Client: My target is an acyl-CoA thioesterase from Brucella: MSVPTETSLNSDYNFLEMVFPDRANHYGTLYAGNALEILTRAAFATASIYTAKPVVMAEVLKVKFHSPVAVGTILEITANILNASRRSVTVGVSITNQNSENAAPVITGRFRMVAVDSAAHPTDVQKSLNMTCGKEICS

The starting design is an 86-residue minibinder: SSEFEFSEGELSDEQIDLLVEFIEKLAKRMGISVEELAKLLSGEAQIVFFEGFQEYLESYIEGASDEELEEIVDRAREKIMEVLSQ

Predicted structure:
Amino acid sequence: MSVPTETSLNSDYNFLEMVFPDRANHYGTLYAGNALEILTRAAFATASIYTAKPVVMAEVLKVKFHSPVAVGTILEITANILNASRRSVTVGVSITNQNSENAAPVITGRFRMVAVDSAAHPTDVQKSLNMTCGKEICS
Amino acid sequence: SSEFEFSEGELSDEQIDLLVEFIEKLAKRMGISVEELAKLLSGEAQIVFFEGFQEYLESYIEGASDEELEEIVDRAREKIMEVLSQ
């Protein structure tokens, strides 16, 4: 489990993670599926914090594996809100290899996350109706 | 290097409404709220959810029957429950 850090100047979300042997194939490189999990966790966390609402992943816009990632690598994951609309946000996620002096990303991805705001959430909002709010917030 | 592109394009408001419908149906089958379900969808579970929604959306566009759409939801629920039980 990784813990977010506050090291980025313009990033909304940043943390470090190590590639352990159980996340790698027998050649000692990170499985693509585990890399995708890292990207999606970052996108999920970033969108959740930004929207302050429950979110789900609606689109995977682009995922690129630029370089293989070896066991024992320390990864820096940086995630940013690229675009936001009323019901969705697009999150860009970039992973760099902290063990390498090359700052180029080793893995990147973009994800559209959708805030799920159903009428089944009205009780907590109704209790806070004394606050000035928009109708969507009160639903 | 290698590149993966799972989907291309933008979701319309109608497609977002279908996403909400899909997660509502899943949550009902699991006996939890949409909010509770959304909080459980991380890591592998989020990927499995996404794959289920893509199948649901594609089948809807192709004119799938209500019964076929319900079967897709049932399969997605089973896969999500399997991942969450690990």
């Amino acid at each position: 489990m990784s813990v977010p850090t506050e090291t980025s100047l313009n990033s909304d979300y940043n943390f470090l993670e190590m590639v352990f042997p159980d996340r790698a194939n027998h050649y000692g490189t990170l499985y693509a599926g585990n890399a995708l999990e890292i990207l999606t966790r970052a996108a999920f966390a970033t969108a959740s914090i930004y929207t302050a609402k429950p979110v789900v992943m609606a689109e995977v816009l682009k995922v690129k594996f630029h370089s293989p990632v070896a066991v024992g690598t320390i990864l820096e994951i940086t995630a940013n809100i690229l675009n936001a609309s009323r019901r969705s946000v697009t999150v860009g996620v970039s992973i760099t290899n902290q063990n390498s002096e090359n700052a180029a990303p080793v893995i990147t991805g973009r994800f559209r996350m959708v805030a799920v705001d159903s009428a089944a959430h009205p009780t907590d909002v109704q209790k806070s109706l004394n606050m000035t709010c928009g109708k969507e917030i009160c639903s | 290097s290698s590149e993966f592109e799972f989907s291309e394009g933008e979701l319309s408001d109608e497609q977002i409404d279908l996403l909400v419908e899909f997660i509502e149906k899943l949550a009902k089958r699991m006996g939890i709220s949409v909010e509770e379900l959304a909080k459980l969808l991380s890591g592998e579970a989020q990927i499995v959810f996404f794959e289920g929604f893509q199948e649901y959306l594609e089948s809807y566009i192709e004119g799938a029957s209500d019964e076929e759409l319900e079967e897709i939801v049932d399969r997605a629920r089973e896969k999500i429950m399997e991942v969450l039980s690990q």

How does it sit?

Consultant: It lies across a target strand. Binder L11, L19, F49 and F50 cover target V56 to V60, while binder Q46 and Q54 hydrogen-bond to that backbone. Binder D13 and D17 form salt bridges with target R87, binder I47 rests on target helix residues L36 and E37, and the binder's N-terminal tail pairs with the backbone at target V63 and F65. All structures and outcomes here are computed predictions, not measurements.

Client: Should I worry that L19F, F49S, F53M and Q54L might wreck binding?

Consultant: Yes, binding is predicted to be far weaker, and the mutant cannot be placed reliably. In the parent, the best design so far, L19 and F49 both cover target V56, and Q54 bonds to target A58's backbone. Crowding, lost packing or the missing hydrogen bond could each contribute.

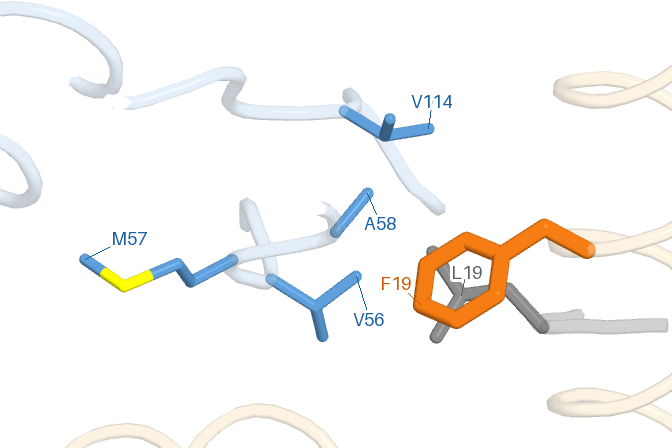
L19F beside target V56, A58 and V114, with the old side chain gray, the new one orange and the target blue. Here and below, any dashes link polar atoms that lie close in one sampled model; the description keeps to bonds found in a majority of the models.

Client: Would E10M, I47Y and F50N make it bind any differently?

Consultant: Yes, more weakly, by prediction. In helix 3, F50 spans target M57 to V60, whereas the small, polar asparagine only grazes that strand. Y47 keeps target L36 but loses target E37, loop position 10 stays peripheral, and the binder shifts. Lost nonpolar coverage is a plausible cause.

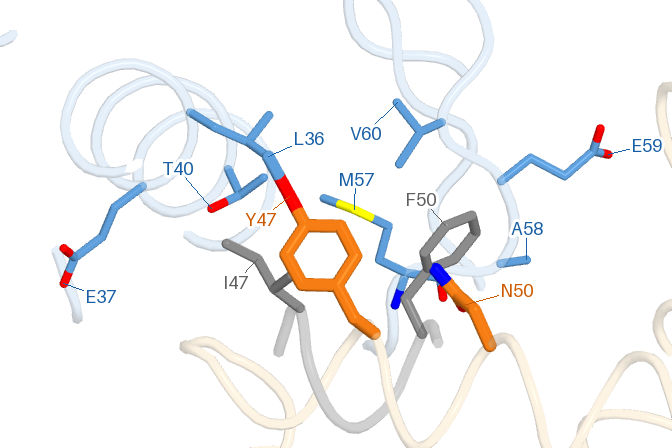
F50N and I47Y with target L36, E37 and M57 to V60.

Client: Are E3K, L11Y, D13E and A38R favourable or unfavourable?

Consultant: Strongly unfavourable in the prediction, with no dependable placement. The parent's L11 lies against target A58 and E59, and its A38 against target P54. Much larger side chains may not fit there, though the four edits cannot be separated.

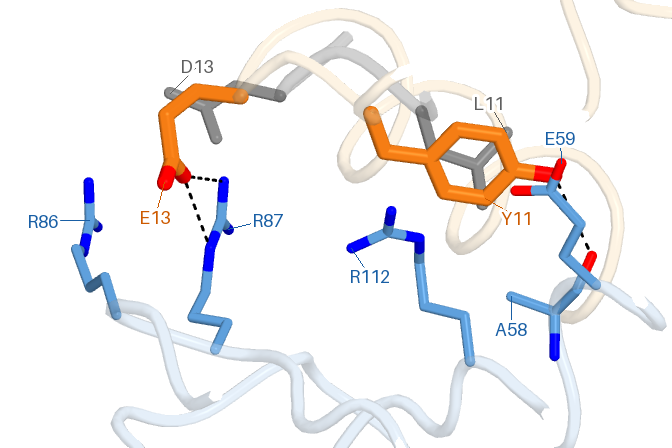
L11Y and D13E with target A58, E59, R87 and R112.

Client: Is binding worse or better with F4L, E10L and I23A?

Consultant: Neither; it is predicted to be about unchanged. Tail position 4 lets go of target V63 and F65, A23 no longer reaches target V116, and position 10 remains marginal. Those contacts seem dispensable, and the parent stays.

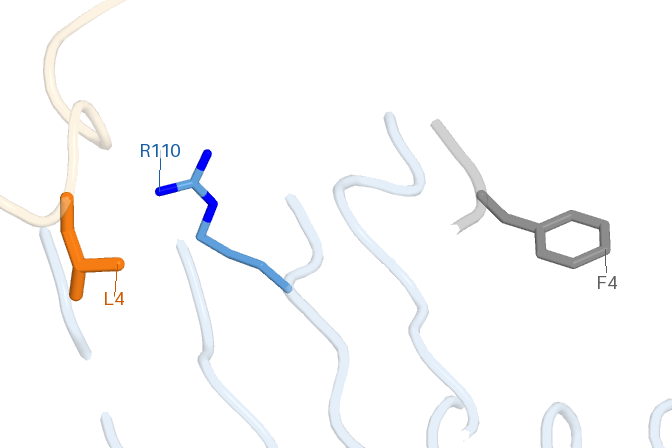
F4L near target R110, with the old binder overlaid on the new pose.

Client: I'm worried E5T and V20Y might hurt. Should I be?

Consultant: No, they are predicted to enhance binding, and both carry forward. V20 in helix 1 has no lasting contact, but tyrosine reaches target R87 and V114 and hydrogen-bonds to target A115's backbone. A ring with a polar tip suits that surface. T5 only brushes the target, so Y20 is the likelier contributor.

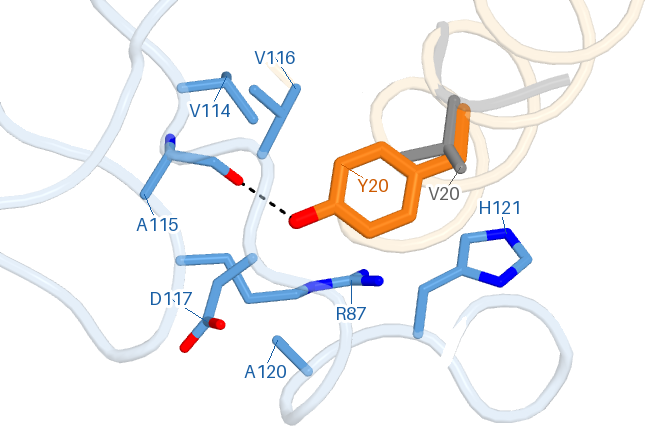
V20Y among target R87, V114 and A115.

Client: Would S1Y, F4G, D13Q and E24D bind differently from this new parent?

Consultant: No, essentially no differently in the prediction, so they are not kept. The tail releases target V63, F65 and H66, and Q13 gives up the salt bridge to target R87. Neither attachment appears essential.

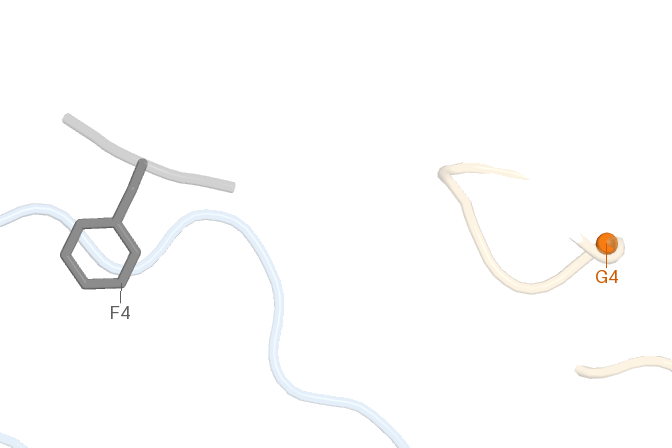
F4G, with the old binder overlaid on the new pose and no target residue close enough to draw.

Client: Tell me whether F4L, V34P and Q46M are favourable or unfavourable.

Consultant: Favourable, as modelled, and this mutant becomes the parent. M46 in helix 3 gives up a hydrogen bond but adds target F44 to its contacts with target T40, V56 and M57, a largely nonpolar patch that suits methionine. Position 34 in helix 2 moves from target V116 to target A120, and L4 keeps its backbone bond to target V63. No edit can take sole credit.

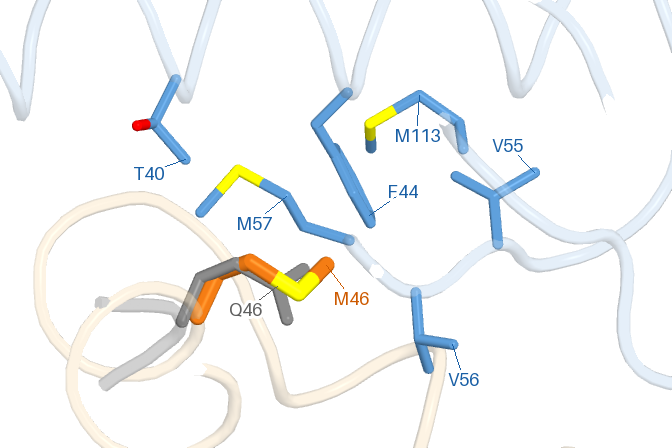
Q46M among target T40, F44, V56 and M57.

Client: Is binding worse or better with L11A, D13E, Y20F and K39L?

Consultant: Far worse, by prediction, with no trustworthy bound structure. Phenylalanine lacks the hydroxyl Y20 can offer target A115's backbone, and alanine would cover less of target A58, E59 and R112 than L11 does. Both are plausible costs, but the other edits also alter contacting residues.

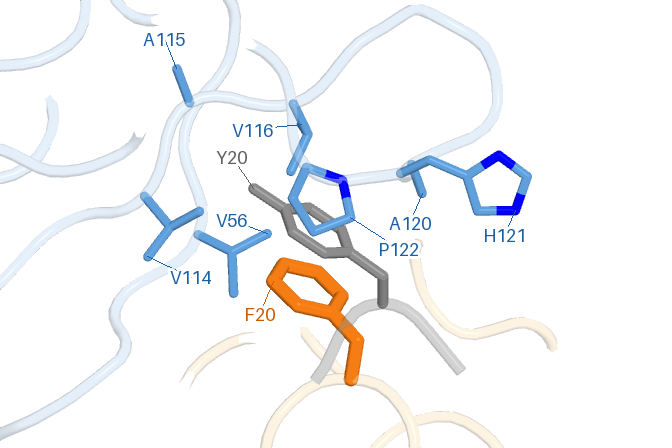
Y20F with target V114, A115, A120, H121 and P122.

Client: Should I fear for binding with I47A and F50Q?

Consultant: Yes, it is predicted to fall sharply. A47 no longer reaches target L36 and E37, and Q50 retains only target A58 from the stretch F50 covers. Helix 3 seems to need nonpolar bulk at one or both positions.

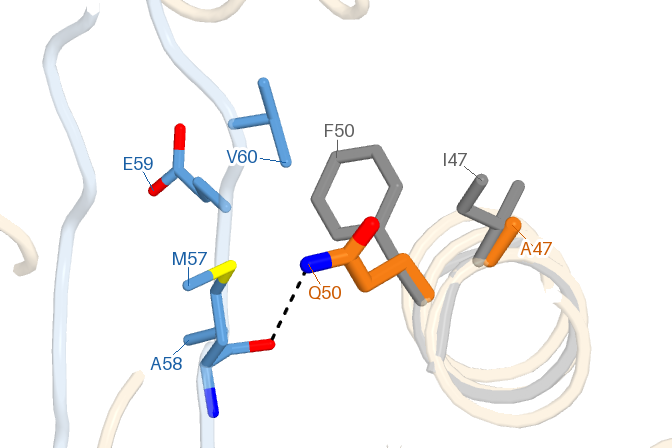
F50Q and I47A with target M57 to V60, the old binder overlaid on the new pose.

Client: Would I23L, E24R, I32V and V48A change how it binds?

Consultant: Yes, it is expected to bind more strongly, and all four pass into the parent. In helix 1, L23 touches target V116 as well as target V56, and the long R24 hydrogen-bonds to target A120's backbone. Binder E35 also gains a hydrogen bond to target H121. Positions 32 and 48 make no lasting contact, so a closer fit to this target loop is the likely explanation.

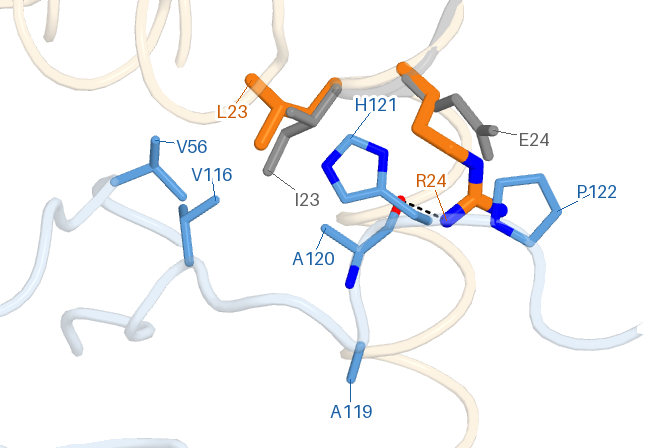
E24R and I23L with target V56, V116, A120 and H121.

Client: Do F6I and F49Y count as favourable or unfavourable?

Consultant: Unfavourable, according to the prediction. Y49 keeps target V56 and adds a hydrogen bond to target M57's backbone, but binder R24 and P34 lose target A120 and H121. Position 6 has no stable contact either way. The local gain may come at the expense of the fit elsewhere.

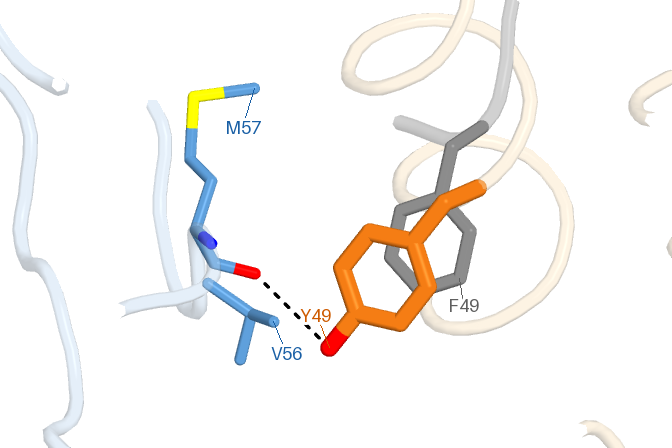
F49Y beside target V56 and M57.

Client: Is binding worse or better with E10N and E44K?

Consultant: Neither; predicted binding holds level, and the parent stays. K44 replaces a negative charge near target E37, which ought to ease repulsion, yet no benefit shows. N10 remains at the fringe.

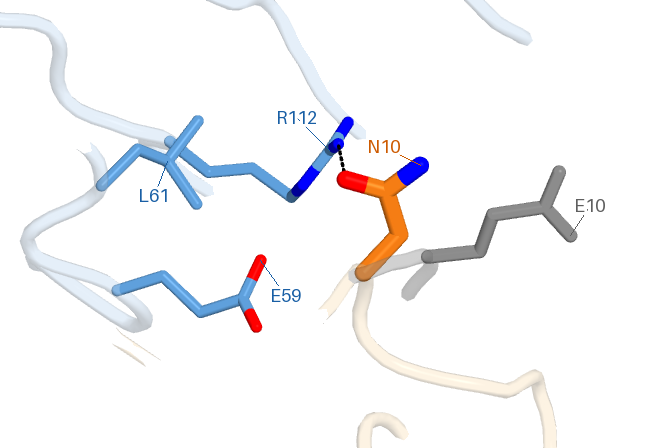
E10N near target E59, L61 and R112.

Client: I'm uneasy about F6I, L11M and S42A. Should I be?

Consultant: Yes, binding is predicted to worsen. M11 keeps target A58 and R112 but loses target E59, and loop position 42 loses a glancing contact with target R41. Binder I16 and M46 also slip off target V114 and T40, respectively. The contacts do not single out a cause.

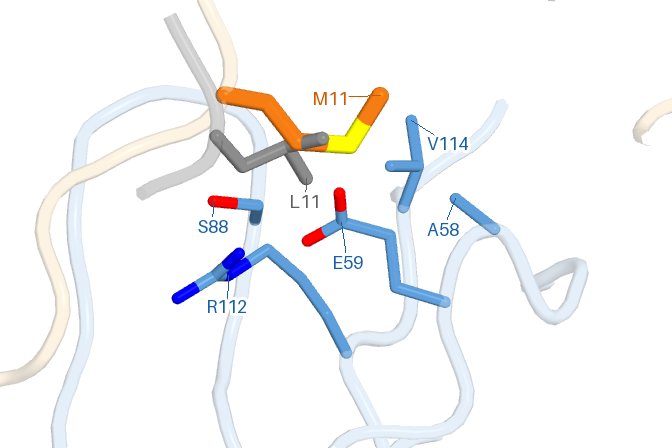
L11M with target A58, E59, R112 and V114.

Client: Would S2P with F6I make any difference?

Consultant: No, essentially none is predicted, so neither is kept. Both tail positions lack stable contacts in the parent, and I6 merely skims target L82. That suggests F6I does little by itself.

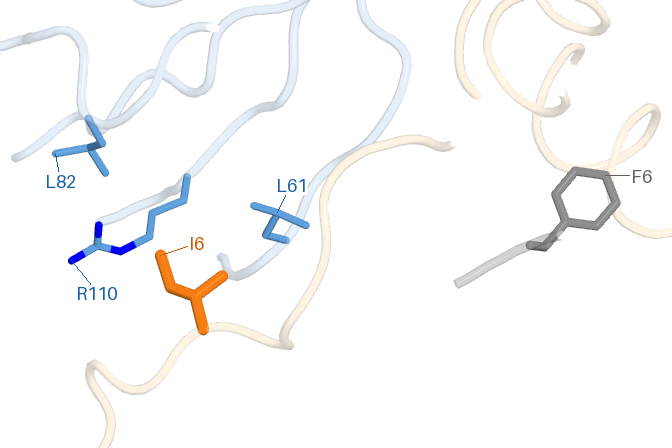
F6I near target L61, L82 and R110, with the old binder overlaid on the new pose.

Client: Are E35D and F53A favourable or unfavourable?

Consultant: Neither; they look neutral in the prediction, and the parent stands. The shorter D35 exchanges target P54, V116 and H121 for target S118, so that hydrogen bond to the histidine seems optional. F53 only grazes target A58, leaving little contact for alanine to lose.

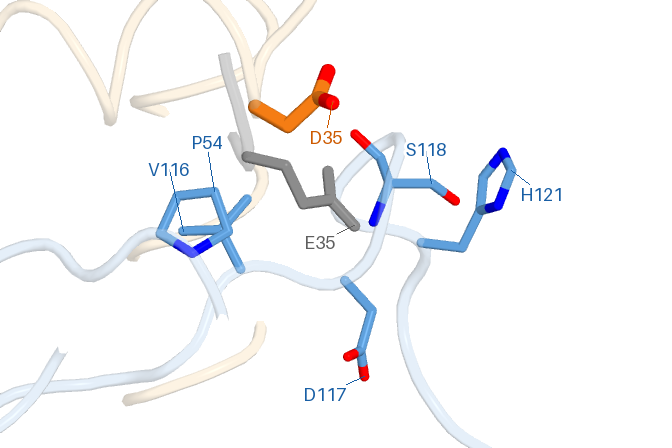
E35D with target P54, V116, S118 and H121.

Client: Is binding worse or better with F6I, L11M and A45G?

Consultant: Neither; it is computed to be about the same, so nothing carries forward. Here M11 holds target A58, E59 and R112, as leucine does, and positions 6 and 45 make no lasting contact. The weaker mutant sharing F6I and L11M has S42A in place of A45G, so methionine alone is unlikely to explain that loss.

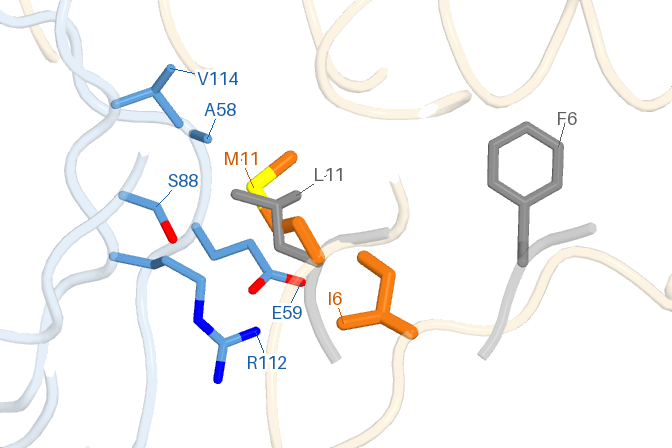
L11M and F6I with target A58, E59 and R112.

Client: Should I worry about L11R, A38S, F49G and F50L?

Consultant: Yes, a large drop in binding is predicted. G49 loses target V56, L50 covers only target A58 and E59, and the binder shifts. R11 gains a salt bridge to target E59, which apparently cannot make up for the lost packing.

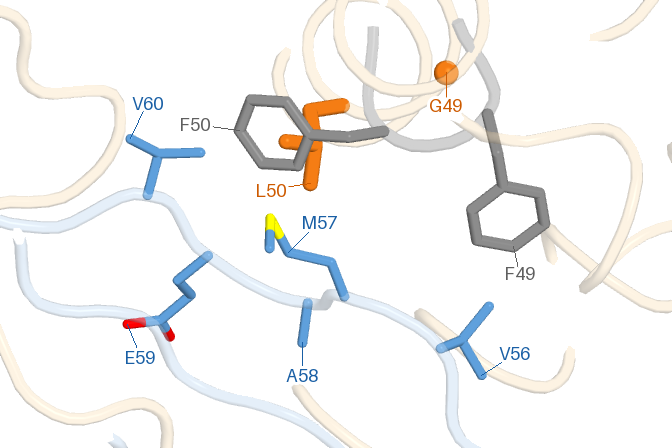
F50L and F49G along target V56 to V60.

Client: Would A38N and L41F leave it binding any differently?

Consultant: Yes, far more weakly, by prediction, and its position becomes uncertain. The parent's A38 and L41 both lie just within reach of target F44 and V56. Larger side chains might push the surfaces apart there, though that is only an inference.

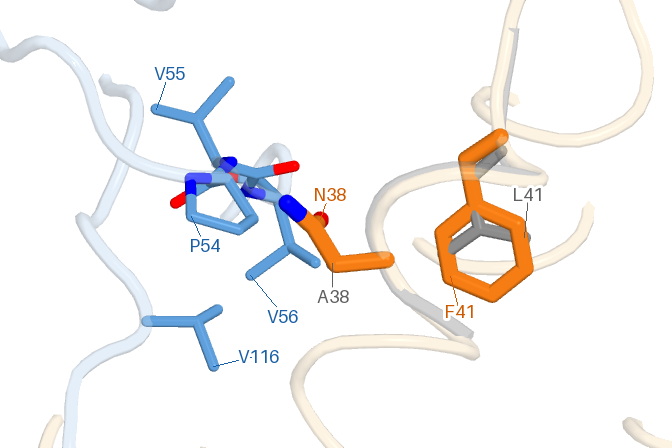
A38N and L41F near target P54, V55, V56 and V116, with the mutant overlaid on the parent's pose.

Client: Would you call D13E, R24H, M46L and I47M favourable or unfavourable?

Consultant: Unfavourable, as modelled. E13 still pairs with target R87 and adds target R86, and H24 keeps the bond to target A120. However, L46 loses target V56, and M47 trades target E37 and T40 for target M57. Side-chain shape in helix 3 may matter, although binder P34 and E35 also lose contacts with target H121.

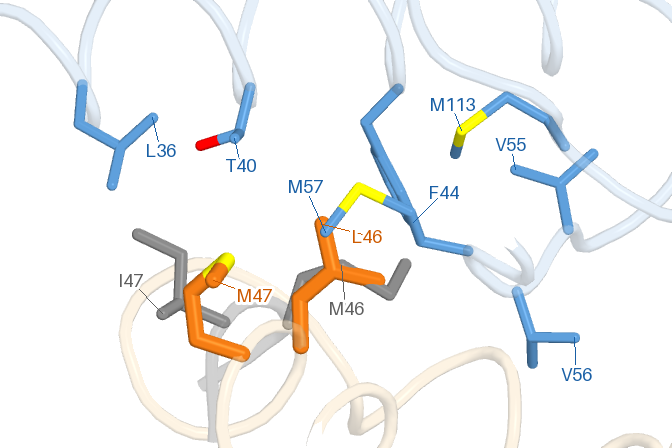
M46L and I47M with target L36, T40, F44, V56 and M57.

Client: Which design comes out best overall?

Consultant: The one carrying F4L, E5T, V20Y, I23L, E24R, I32V, V34P, Q46M and V48A: SSELTFSEGELSDEQIDLLYEFLRKLAKRMGVSPEELAKLLSGEAMIAFFEGFQEYLESYIEGASDEELEEIVDRAREKIMEVLSQ

It is predicted to bind far better than the start, with a confidently modelled interface.

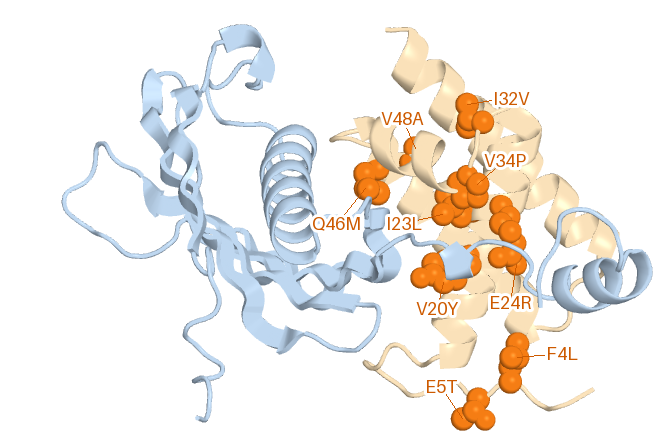
The final complex, with the target pale blue, the binder pale orange and side chains that differ from the start as orange spheres.

Client: So what does this target want from a binder?

Consultant: The predictions favour nonpolar cover over target V56 to V60 and the neighbouring helix: aromatic rings at binder 49 and 50, methionine at 46, isoleucine at 47, and leucines at 11 and 19, with methionine sometimes tolerated at 11. They also favour reaching target V114 to H121 with binder Y20, L23 and R24, which combine packing with hydrogen bonds to the target backbone. Binder D13 and D17 pair with target R87, though the first pairing seems dispensable, as do the tail's contacts.

They argue against shrinking binder 47, 49 or 50, enlarging 38, or giving up packing for an extra salt bridge or hydrogen bond. Since every mutant combines edits, each of these preferences is an inference.